# Changing an antibody against a response regulator

The target is a response regulator transcription factor from Thermoactinomycetaceae.

Target sequence: MEEHQVDLTPMERKVAIQIAKGKTNAEIADHLFISQRRVGQLISSIKRKWQVHSRVLIGMMALHLGWATLAIHPRTVEVLEKKVHVR

Starting antibody Fv, numbered sequentially along each chain: VH: QVHLVQSGAEVKEPGSSVTVSCKASGGSFSNAIFSWVRQAPGQGLEWMGGIIPKSGTQTSAQRFQGRVTFTADESTTTVYMDLSSLRSDDTAVYYCARIEESPGDGGSDDGSDFFGSWGQGTLVTVSS VL: EIVMTQSPATLSLSSGERATLSCRASRSIYNALAWYQQKPGQAPRLLIYDASKRATGFSARFAGSGSGTEFTLTISSLQSEDSAIYYCQQLYDGLSYTFGQGTKVEIK

Predicted complex (target, then binder):
């Protein structure tokens, strides 16, 4: 029986989504209109709740949960797919 | 020591606009977050919105969207609030405030935001 | 937006008594709560940040407590200079830094 709280608050979810979009702490703070230290506190809470040690894993989890999509230019995806298939 | 000095009192006609200035000194300006709070006579504090001078990003409370604009001038370390379409219930004292971080007790990730520095307030009276 | 509700509206007490002021958030704000003191004709002054940390220049008679949705400001031995209006404010959601409506503290 797990006793950990793994659900994110609305603010924590917003932070996770921004991390998945590749934003820095400064950019997240700007987007949410809070200090960078508050962003750090929210990130620490997410890491604790999800038992991860890396902000990269926060972003990967947000993508996995369907909360965000990759912010990659469609043409970049097309180029990468062509190179993989040429093999 | 952060000091915030606001422009003087104004008397305005309904339907007009007002601009209140807030000059900051004694701290970093462009990386700060500035907010505006108003207080009608005998009433409580009402957050209006604010601006981050470095990016120019602003936000406003929903009830003021479409009527309030926040700007910043880095060369004079001054932030501005412009409120348009004034009406009598906009009569209030308008405060600027700077969001500050706790001084910390040795940890870089401790503390949170608070409105630590406040301007002296600017009375805006809208005649009825 | 997060609604902050304070009670009571007015608290009339004798000097030396303990004042207890309540603040409730409409949803969890963690510890992102500040208390401000405002005296007539003055700007608000930061009193408590992070729900429980006292600002410089305030006596240890002032104590903040709580987390989540329920918060309390206590003044352990009320002095005449403590007569003021006290506001709580959530600083969790930066898109709506909302205040409570205030509690006026009076000395009988």
């Amino acid at each position: 029986m797990e006793e950990h709280q793994v659900d994110l608050t609305p603010m924590e979810r917003k932070v996770a989504i921004q991390i998945a979009k590749g934003k820095t702490n400064a950019e997240i703070a700007d987007h949410l209109f809070i200090s960078q230290r508050r962003v750090g506190q929210l990130i620490s809470s997410i890491k604790r709740k999800w038992q991860v040690h890396s902000r990269v894993l926060i972003g990967m989890m947000a993508l996995h949960l369907g909360w965000a999509t990759l912010a990659i230019h469609p043409r970049t995806v097309e180029v990468l797919e062509k190179k993989v298939h040429v093999r | 020591q952060v000091h915030l000095v606001q422009s003087g009192a104004e008397v305005k006609e309904p339907g007009s606009s007002v601009t209140v200035s807030c000059k900051a000194s004694g701290g970093s300006f462009s990386n700060a977050i500035f907010s505006w709070v108003r207080q009608a006579p005998g009433q409580g504090l009402e957050w209006m919105g604010g601006i981050i001078p470095k990016s120019g990003t602003q936000t406003s409370a929903q009830r003021f969207q479409g009527r309030v604009t926040f700007t910043a001038d880095e060369s004079t370390t001054t932030v501005y609030m412009d409120l348009s379409s004034l009406r009598s219930d906009d009569t209030a004292v308008y405060y600027c405030a700077r969001i500050e971080e706790s001084p910390g007790d040795g940890g870089s990730d401790d503390g949170s935001d608070f409105f630590g520095s406040w301007g002296q307030g600017t009375l805006v009276t809208v005649s009825s | 937006e997060i609604v902050m509700t304070q009670s009571p509206a007015t608290l009339s007490l004798s000097s030396g008594e303990r004042a207890t002021l309540s603040c409730r958030a409409s949803r969890s704000i963690y510890n992102a709560l500040a208390w401000y003191q405002q005296k007539p004709g003055q700007a608000p002054r930061l009193l408590i940040y992070d729900a429980s940390k006292r600002a410089t220049g305030f006596s240890a008679r002032f104590a903040g407590s709580g987390s989540g949705t329920e918060f309390t400001l206590t003044i352990s031995s009320l002095q005449s200079e403590d007569s003021a209006i006290y506001y709580c404010q959530q600083l969790y959601d930066g898109l709506s830094y909302t205040f409570g409506q205030g509690t006026k503290v009076e000395i009988k």

All structures and binding outcomes here are computational predictions, and none has been measured.

## Round 1: heavy-chain G111S and S112T

What happens when two neighbors in CDR-H3 each grow a little? The design comes out about level with the starting antibody, which remains the parent. Neither can be placed reliably on the target, so there are no contacts to interpret.

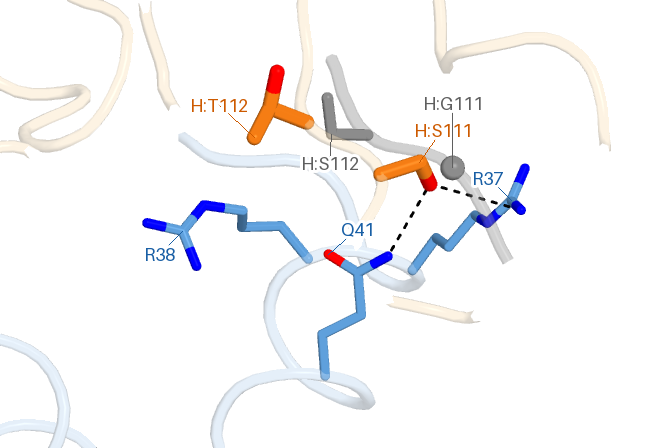
Heavy-chain G111S and S112T beside target R37, R38 and Q41, with old side chains gray, new ones orange and target residues blue. These views use one predicted model apiece and draw its polar contacts as dashes; a bond that most other predictions lack is treated as absent in the text.

## Round 2: heavy-chain I33L and light-chain L91F

Does it matter if we move a side-chain branch in CDR-H1 and add an aromatic ring in CDR-L3? The pair comes out behind in the prediction and is dropped. Both positions stay hydrophobic, but with the binding geometry still uncertain, the setback has no structural explanation.

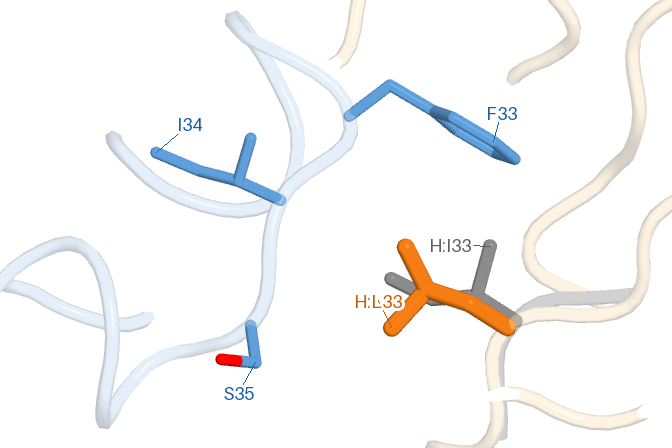
Heavy-chain I33L with target F33, I34 and S35.

## Round 3: heavy-chain Q58T and light-chain L95H

How about a shorter polar residue in CDR-H2, with histidine replacing leucine in CDR-L3? This design comes out ahead and becomes the parent.

A credible arrangement now appears. Light-chain H95 hydrogen-bonds to the backbone of target H31 and rests against target L32, while heavy-chain T58 only grazes target F33. Histidine offers a polar ring that leucine lacks, which may help locate the antibody, though neither change is tested alone.

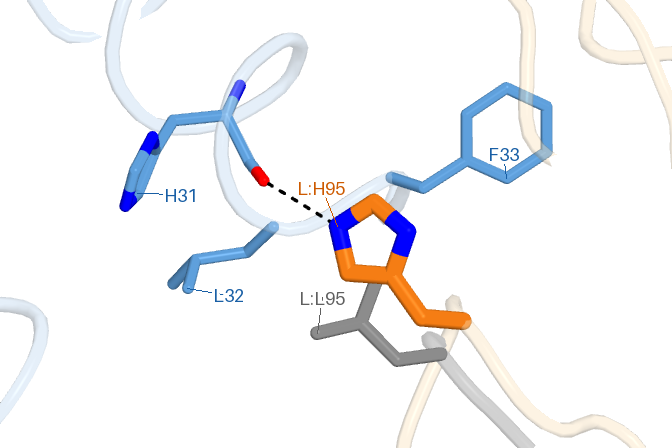
Light-chain L95H with target H31, L32 and F33.

## Round 4: light-chain G94L

What if the glycine next to that histidine becomes leucine? The prediction puts it far behind the parent, so glycine stays. Light-chain G94 lies just within reach of target L32, F33 and I34, and with leucine the antibody loses its reliable placement. There may be no room for a side chain, or the loop may need a bend that glycine allows.

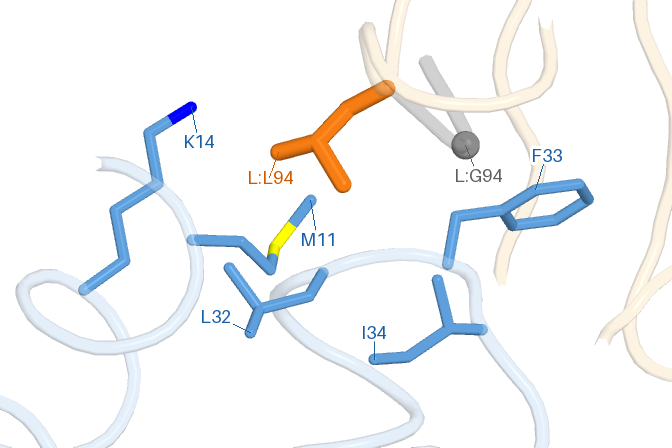
Light-chain G94L with target M11, K14, L32, F33 and I34.

## Round 5: heavy-chain G104P and D110S

How does CDR-H3 respond to a stiffer backbone and one less negative charge? It comes out ahead in the prediction, and both changes carry forward.

Heavy-chain G104 brushes target R37 and Q41, whereas P104 has no consistent partner at this stage. Heavy-chain D110 sits near the similarly charged target E12, while S110 lightly meets target Q41. Restraining the loop or easing repulsion could contribute, but this pair cannot establish either.

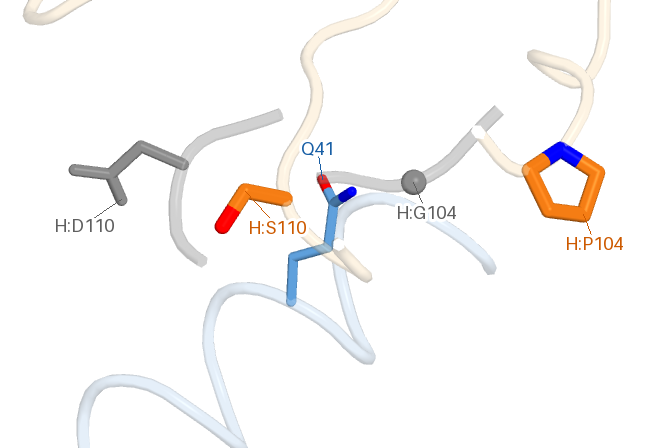
Heavy-chain D110S and G104P with target Q41, the old binder laid onto the new pose.

## Round 6: heavy-chain G107Y and D113S

Suppose the same loop gains a tyrosine and gives up another aspartate: where does that leave us? Ahead in the prediction, with a new parent.

The antibody shifts on the target. Where glycine has no lasting contact, heavy-chain Y107 lies against target Q5 and K49, and its backbone hydrogen-bonds to that lysine. Heavy-chain D113S trades a salt bridge with target R37 and hydrogen bonds to target S35 for a hydrogen bond to target R38.

Elsewhere, heavy-chain T57 gains a hydrogen bond to target D30, and heavy-chain E101 bonds to the target's S35 backbone and leans on its R38. Contacts disappear between heavy-chain I52 and target D30, heavy-chain G111 and target Q41, and light-chain Y30 and target T9. The advantage may belong to the whole rearrangement.

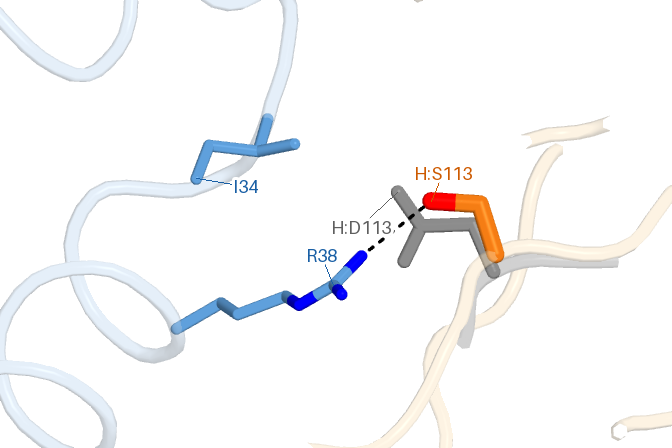
Heavy-chain D113S with target I34 and R38, the old binder laid onto the new pose.

## Round 7: heavy-chain T57K

What does a long, positive lysine do in place of threonine in CDR-H2? It comes out ahead and is kept. Heavy-chain T57 both touches and hydrogen-bonds to target D30. Lysine gives up that bond but lies along both D30 and F33 of the target. Its reach to the aromatic ring probably matters, and its charge may suit the aspartate, although no salt bridge is modelled.

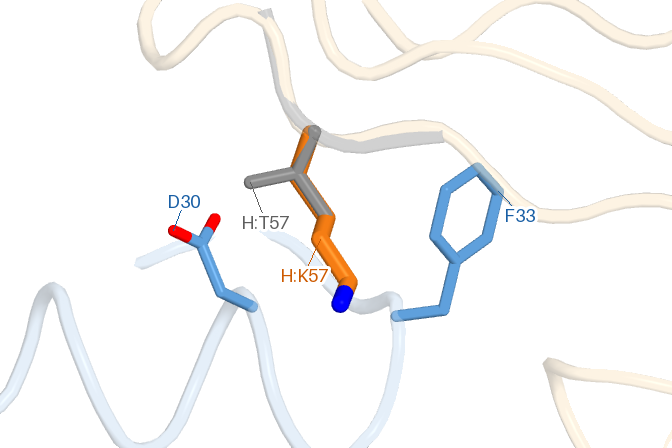
Heavy-chain T57K with target D30 and F33.

## Round 8: heavy-chain S108G and light-chain S96A

What follows from removing a hydroxyl from each CDR3? The design comes out behind, and both serines stay. Heavy-chain S108 skims target T9, and glycine skims target Q5, T9 and K49. Light-chain position 96 has no regular partner either way. Its neighbor H95, however, loses contact with target F33, suggesting an indirect cost.

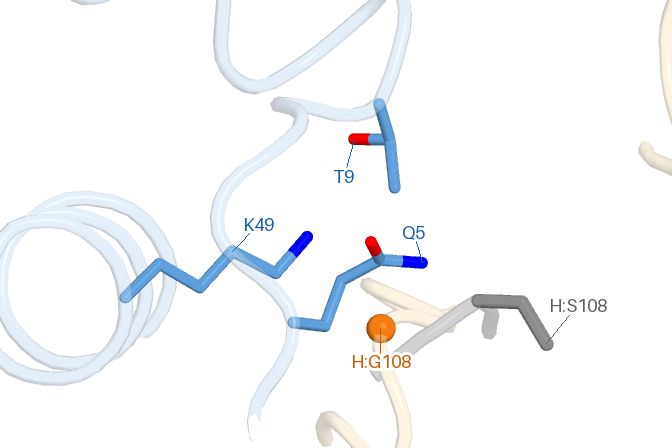
Heavy-chain S108G with target Q5, T9 and K49.

## Round 9: heavy-chain K54S and K57I

And if two CDR-H2 lysines become neutral? This version lands far behind in the prediction and is set aside. Heavy-chain K54S removes a faint contact with target Q36. Heavy-chain I57 still meets target D30 but misses target F33, which also loses light-chain H95. Poorer coverage of that ring is a plausible cause, though the lost charges could also count.

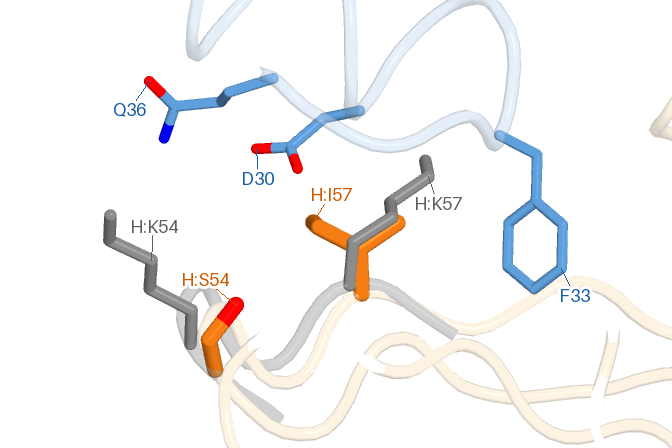
Heavy-chain K57I and K54S with target D30, F33 and Q36.

## Round 10: heavy-chain P53V and D109S, light-chain L91T

What comes of replacing a proline in CDR-H2, an aspartate in CDR-H3 and a leucine in CDR-L3 together? The trio comes out ahead, and all three join the parent. None of the old residues engages the target consistently, and among the new ones only heavy-chain S109 reaches it, grazing target T9. These contacts do not explain the gain.

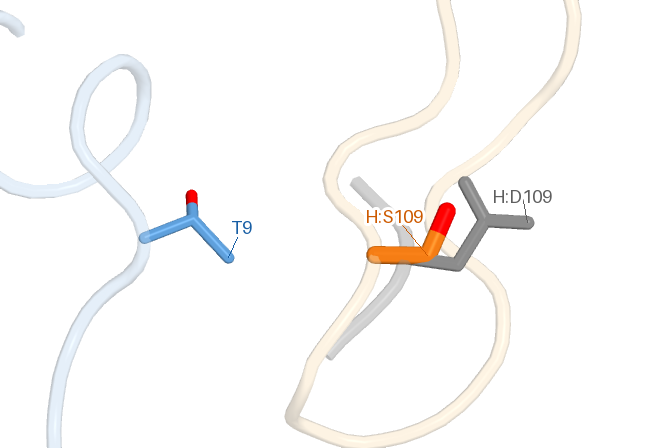
Heavy-chain D109S with target T9.

## Round 11: heavy-chain S55Y and S112W

How do large aromatics fare in place of serines in CDR-H2 and CDR-H3? They come out far behind in the prediction, and the parent stands.

Heavy-chain W112 exchanges a light touch on target R38 for packing against target P10 and M11. New backbone hydrogen bonds link heavy-chain S102 to target R38 and light-chain Y92 to target K14. But heavy-chain Y55 loses serine's hydrogen bond to target D30 and merely brushes target Q36. Heavy-chain K57 also leaves target F33, and the heavy-chain S110 backbone releases target R38. The added contacts apparently cannot repay those displaced.

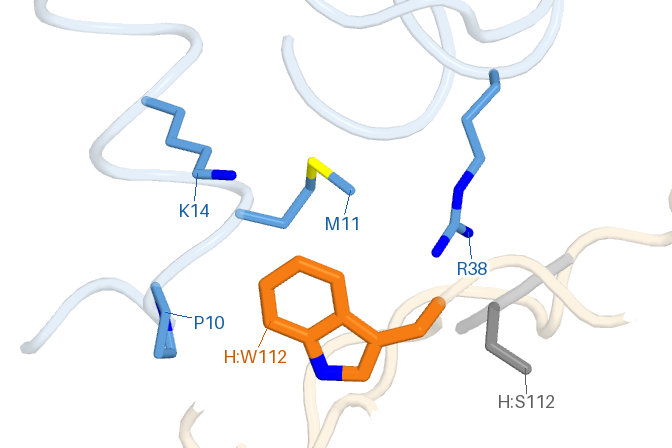
Heavy-chain S112W with target P10, M11, K14 and R38.

## Round 12: heavy-chain I33F and E101D

What if we preserve chemical character but vary size, with a larger hydrophobe in CDR-H1 and a shorter acid in CDR-H3? The result is far behind, and neither change is kept.

In the parent, heavy-chain I33 nestles against target F33, I34 and S35. Heavy-chain E101 hydrogen-bonds to the backbone and side chain of target S35 and lies against target R38. The variant has no dependable placement. Crowding by the ring, insufficient reach by aspartate, or both could be responsible.

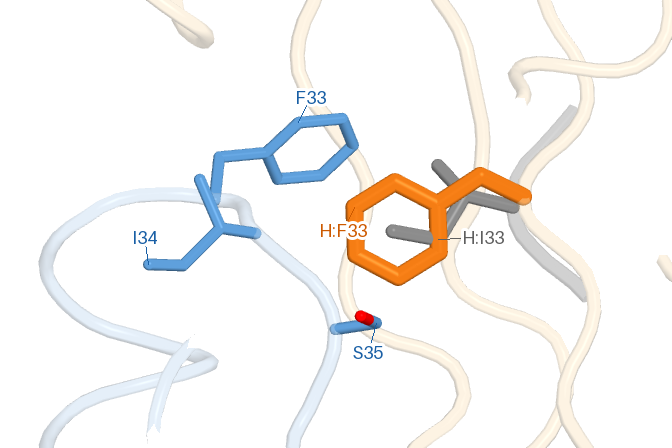
Heavy-chain I33F with target F33, I34 and S35.

## Round 13: heavy-chain I52V

Does trimming one carbon from a CDR-H2 side chain make a difference? Valine comes out far behind in the prediction, so isoleucine remains. Both touch target F33, but with valine, heavy-chain K57 no longer does. Isoleucine may therefore help organize its neighbors around the ring.

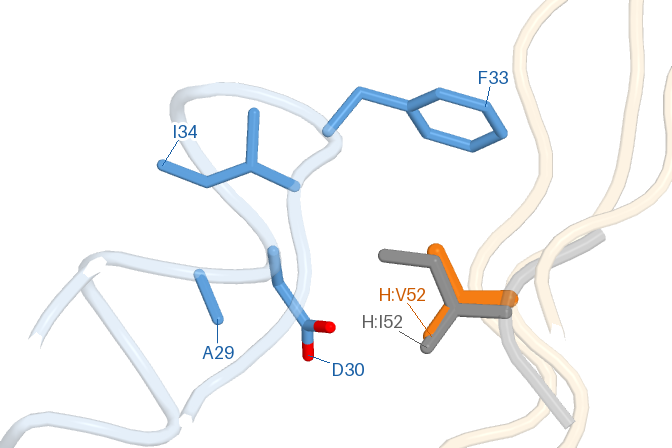
Heavy-chain I52V with target A29, D30, F33 and I34.

## Round 14: heavy-chain S113L

How does leucine compare with serine at this CDR-H3 position? It finishes far behind the parent and is discarded. Serine's hydrogen bond to target R38 gives way to glancing contacts with target F33, I34 and R38. Leucine's side chain cannot accept a hydrogen bond, and its bulk seems to find no snug fit in return.

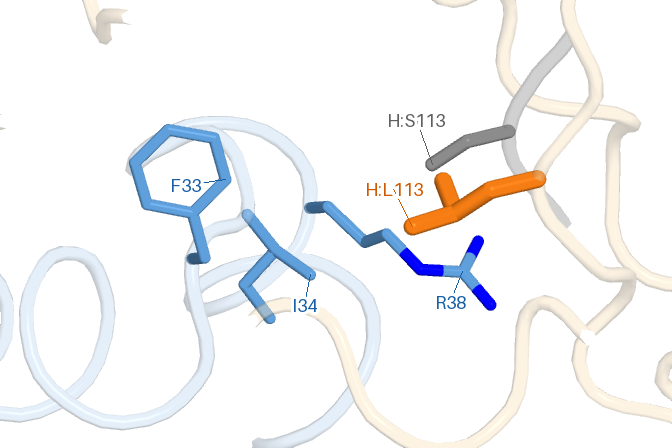
Heavy-chain S113L with target F33, I34 and R38.

## Round 15: heavy-chain S110D

What happens if the aspartate removed in round 5 returns? The two designs come out roughly even, and the parent keeps serine.

Both residues contact target T9 and bond through their backbone to target R38. Aspartate adds hydrogen bonds to target T9 and the target M11 backbone, plus packing against M11, while light-chain Y30 regains target T9. It also brings negative charge near target E12, which may offset those gains.

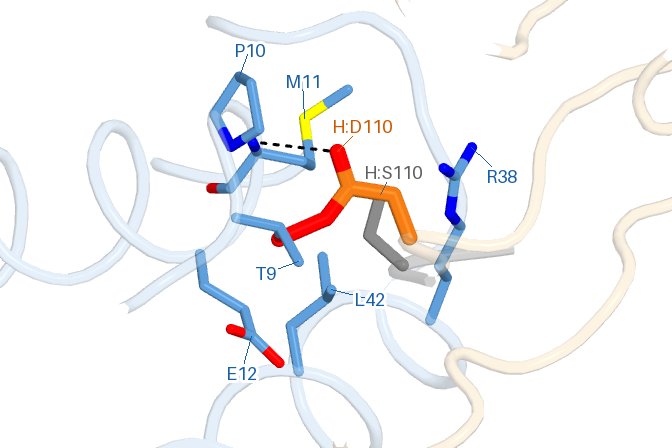
Heavy-chain S110D with target T9, P10, M11, E12, R38 and L42.

## Round 16: heavy-chain S55K and Y107D

What about adding a positive charge to CDR-H2 and a negative one to CDR-H3? The prediction places the pair far behind, leaving the parent unchanged. Heavy-chain D107 preserves tyrosine's contacts with target K49 and adds a salt bridge to target R48. Heavy-chain K55, though, forfeits the hydrogen bond to target D30 and only skims target A26. That loss echoes round 11, but removing the tyrosine ring may also cost something.

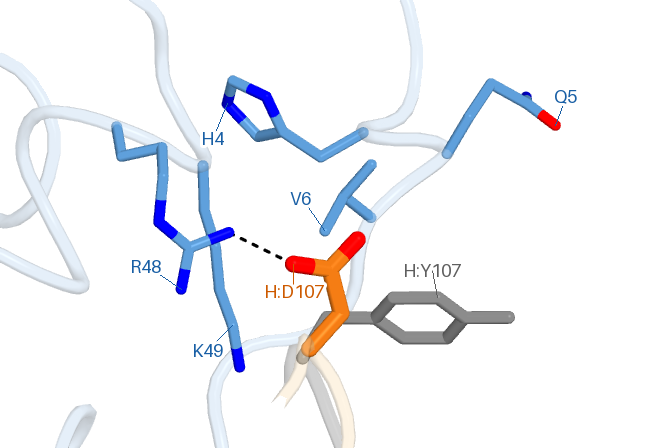
Heavy-chain Y107D with target H4, Q5, V6, R48 and K49.

## Round 17: heavy-chain S102K and S113A

Where do we land if two CDR-H3 serines become lysine and alanine? Behind the parent in the prediction, so neither carries forward. Heavy-chain K102 loses serine's slight contact with target R38, and heavy-chain A113 brushes that arginine without hydrogen-bonding. Together with the leucine result, this suggests the hydroxyl at 113 is useful, although lysine may share the blame.

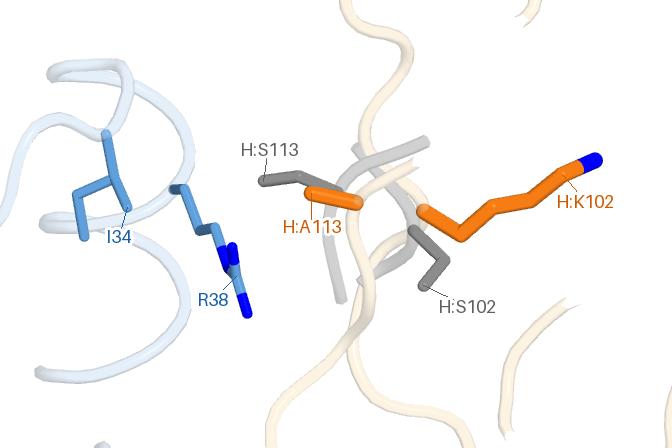
Heavy-chain S113A and S102K with target I34 and R38.

## Round 18: heavy-chain S55T and E101Y

What results from an extra methyl in CDR-H2 and tyrosine for glutamate in CDR-H3? The design comes out far behind and is not retained.

Heavy-chain T55 keeps the hydrogen bond to target D30 and adds packing. Heavy-chain Y101 lies against target I34 and R38 and still bonds to the target S35 backbone, but loses that serine's side chain. Farther along, heavy-chain Y107 parts from target K49 and heavy-chain S110 from target T9. A loop disturbed by tyrosine seems the likelier cause, though it is not isolated.

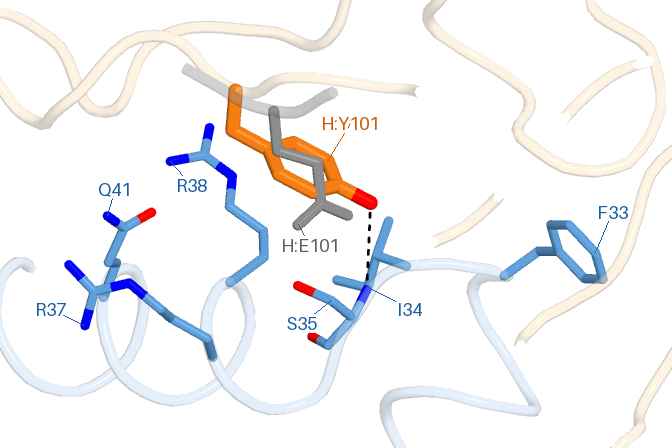
Heavy-chain E101Y with target F33, I34, S35, R37, R38 and Q41.

## What does this target want from a binder?

The best design is the parent from round 10, far ahead of the start in the prediction and with a confidently modelled interface. It carries heavy-chain P53V, T57K, Q58T, G104P, G107Y, D109S, D110S and D113S, and light-chain L91T and L95H.

Final sequence: VH: QVHLVQSGAEVKEPGSSVTVSCKASGGSFSNAIFSWVRQAPGQGLEWMGGIIVKSGKTTSAQRFQGRVTFTADESTTTVYMDLSSLRSDDTAVYYCARIEESPPDGYSSSGSSFFGSWGQGTLVTVSS VL: EIVMTQSPATLSLSSGERATLSCRASRSIYNALAWYQQKPGQAPRLLIYDASKRATGFSARFAGSGSGTEFTLTISSLQSEDSAIYYCQQTYDGHSYTFGQGTKVEIK

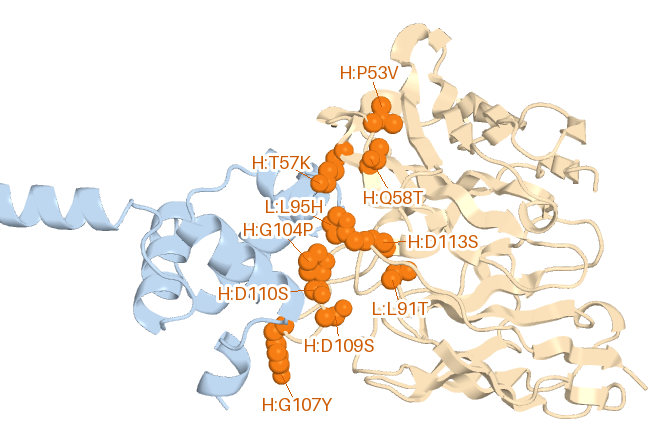
The final complex, with the target pale blue, the binder pale orange and side chains that differ from the start as orange spheres.

The predictions favor surrounding target F33 with close-fitting side chains: hydrophobic heavy-chain I33 and I52, heavy-chain T59, the long heavy-chain K57, and light-chain H95, which also bonds to the target H31 backbone.

Nearby, they favor well-placed polar groups: a small hydroxyl at heavy-chain 55 for target D30, glutamate at heavy-chain 101 for target S35, and serine at heavy-chain 113 for target R38. The backbones of heavy-chain S110 and G111 also hold that arginine, and aspartate serves about equally at 110. Around these, heavy-chain P104 meets target Q41 and L42, heavy-chain Y107 meets target K49, and light-chain Y30 and Y92 cover target P10.

The predictions argue against leucine at light-chain 94 or heavy-chain 113, and against shortening heavy-chain I52. Paired changes also caution against bulk at heavy-chain 33, 55 or 112 and against replacing heavy-chain E101 or K57. Preserving the contacts around target D30, F33, S35 and R38 is predicted to serve better than trading them for a new salt bridge or aromatic contact.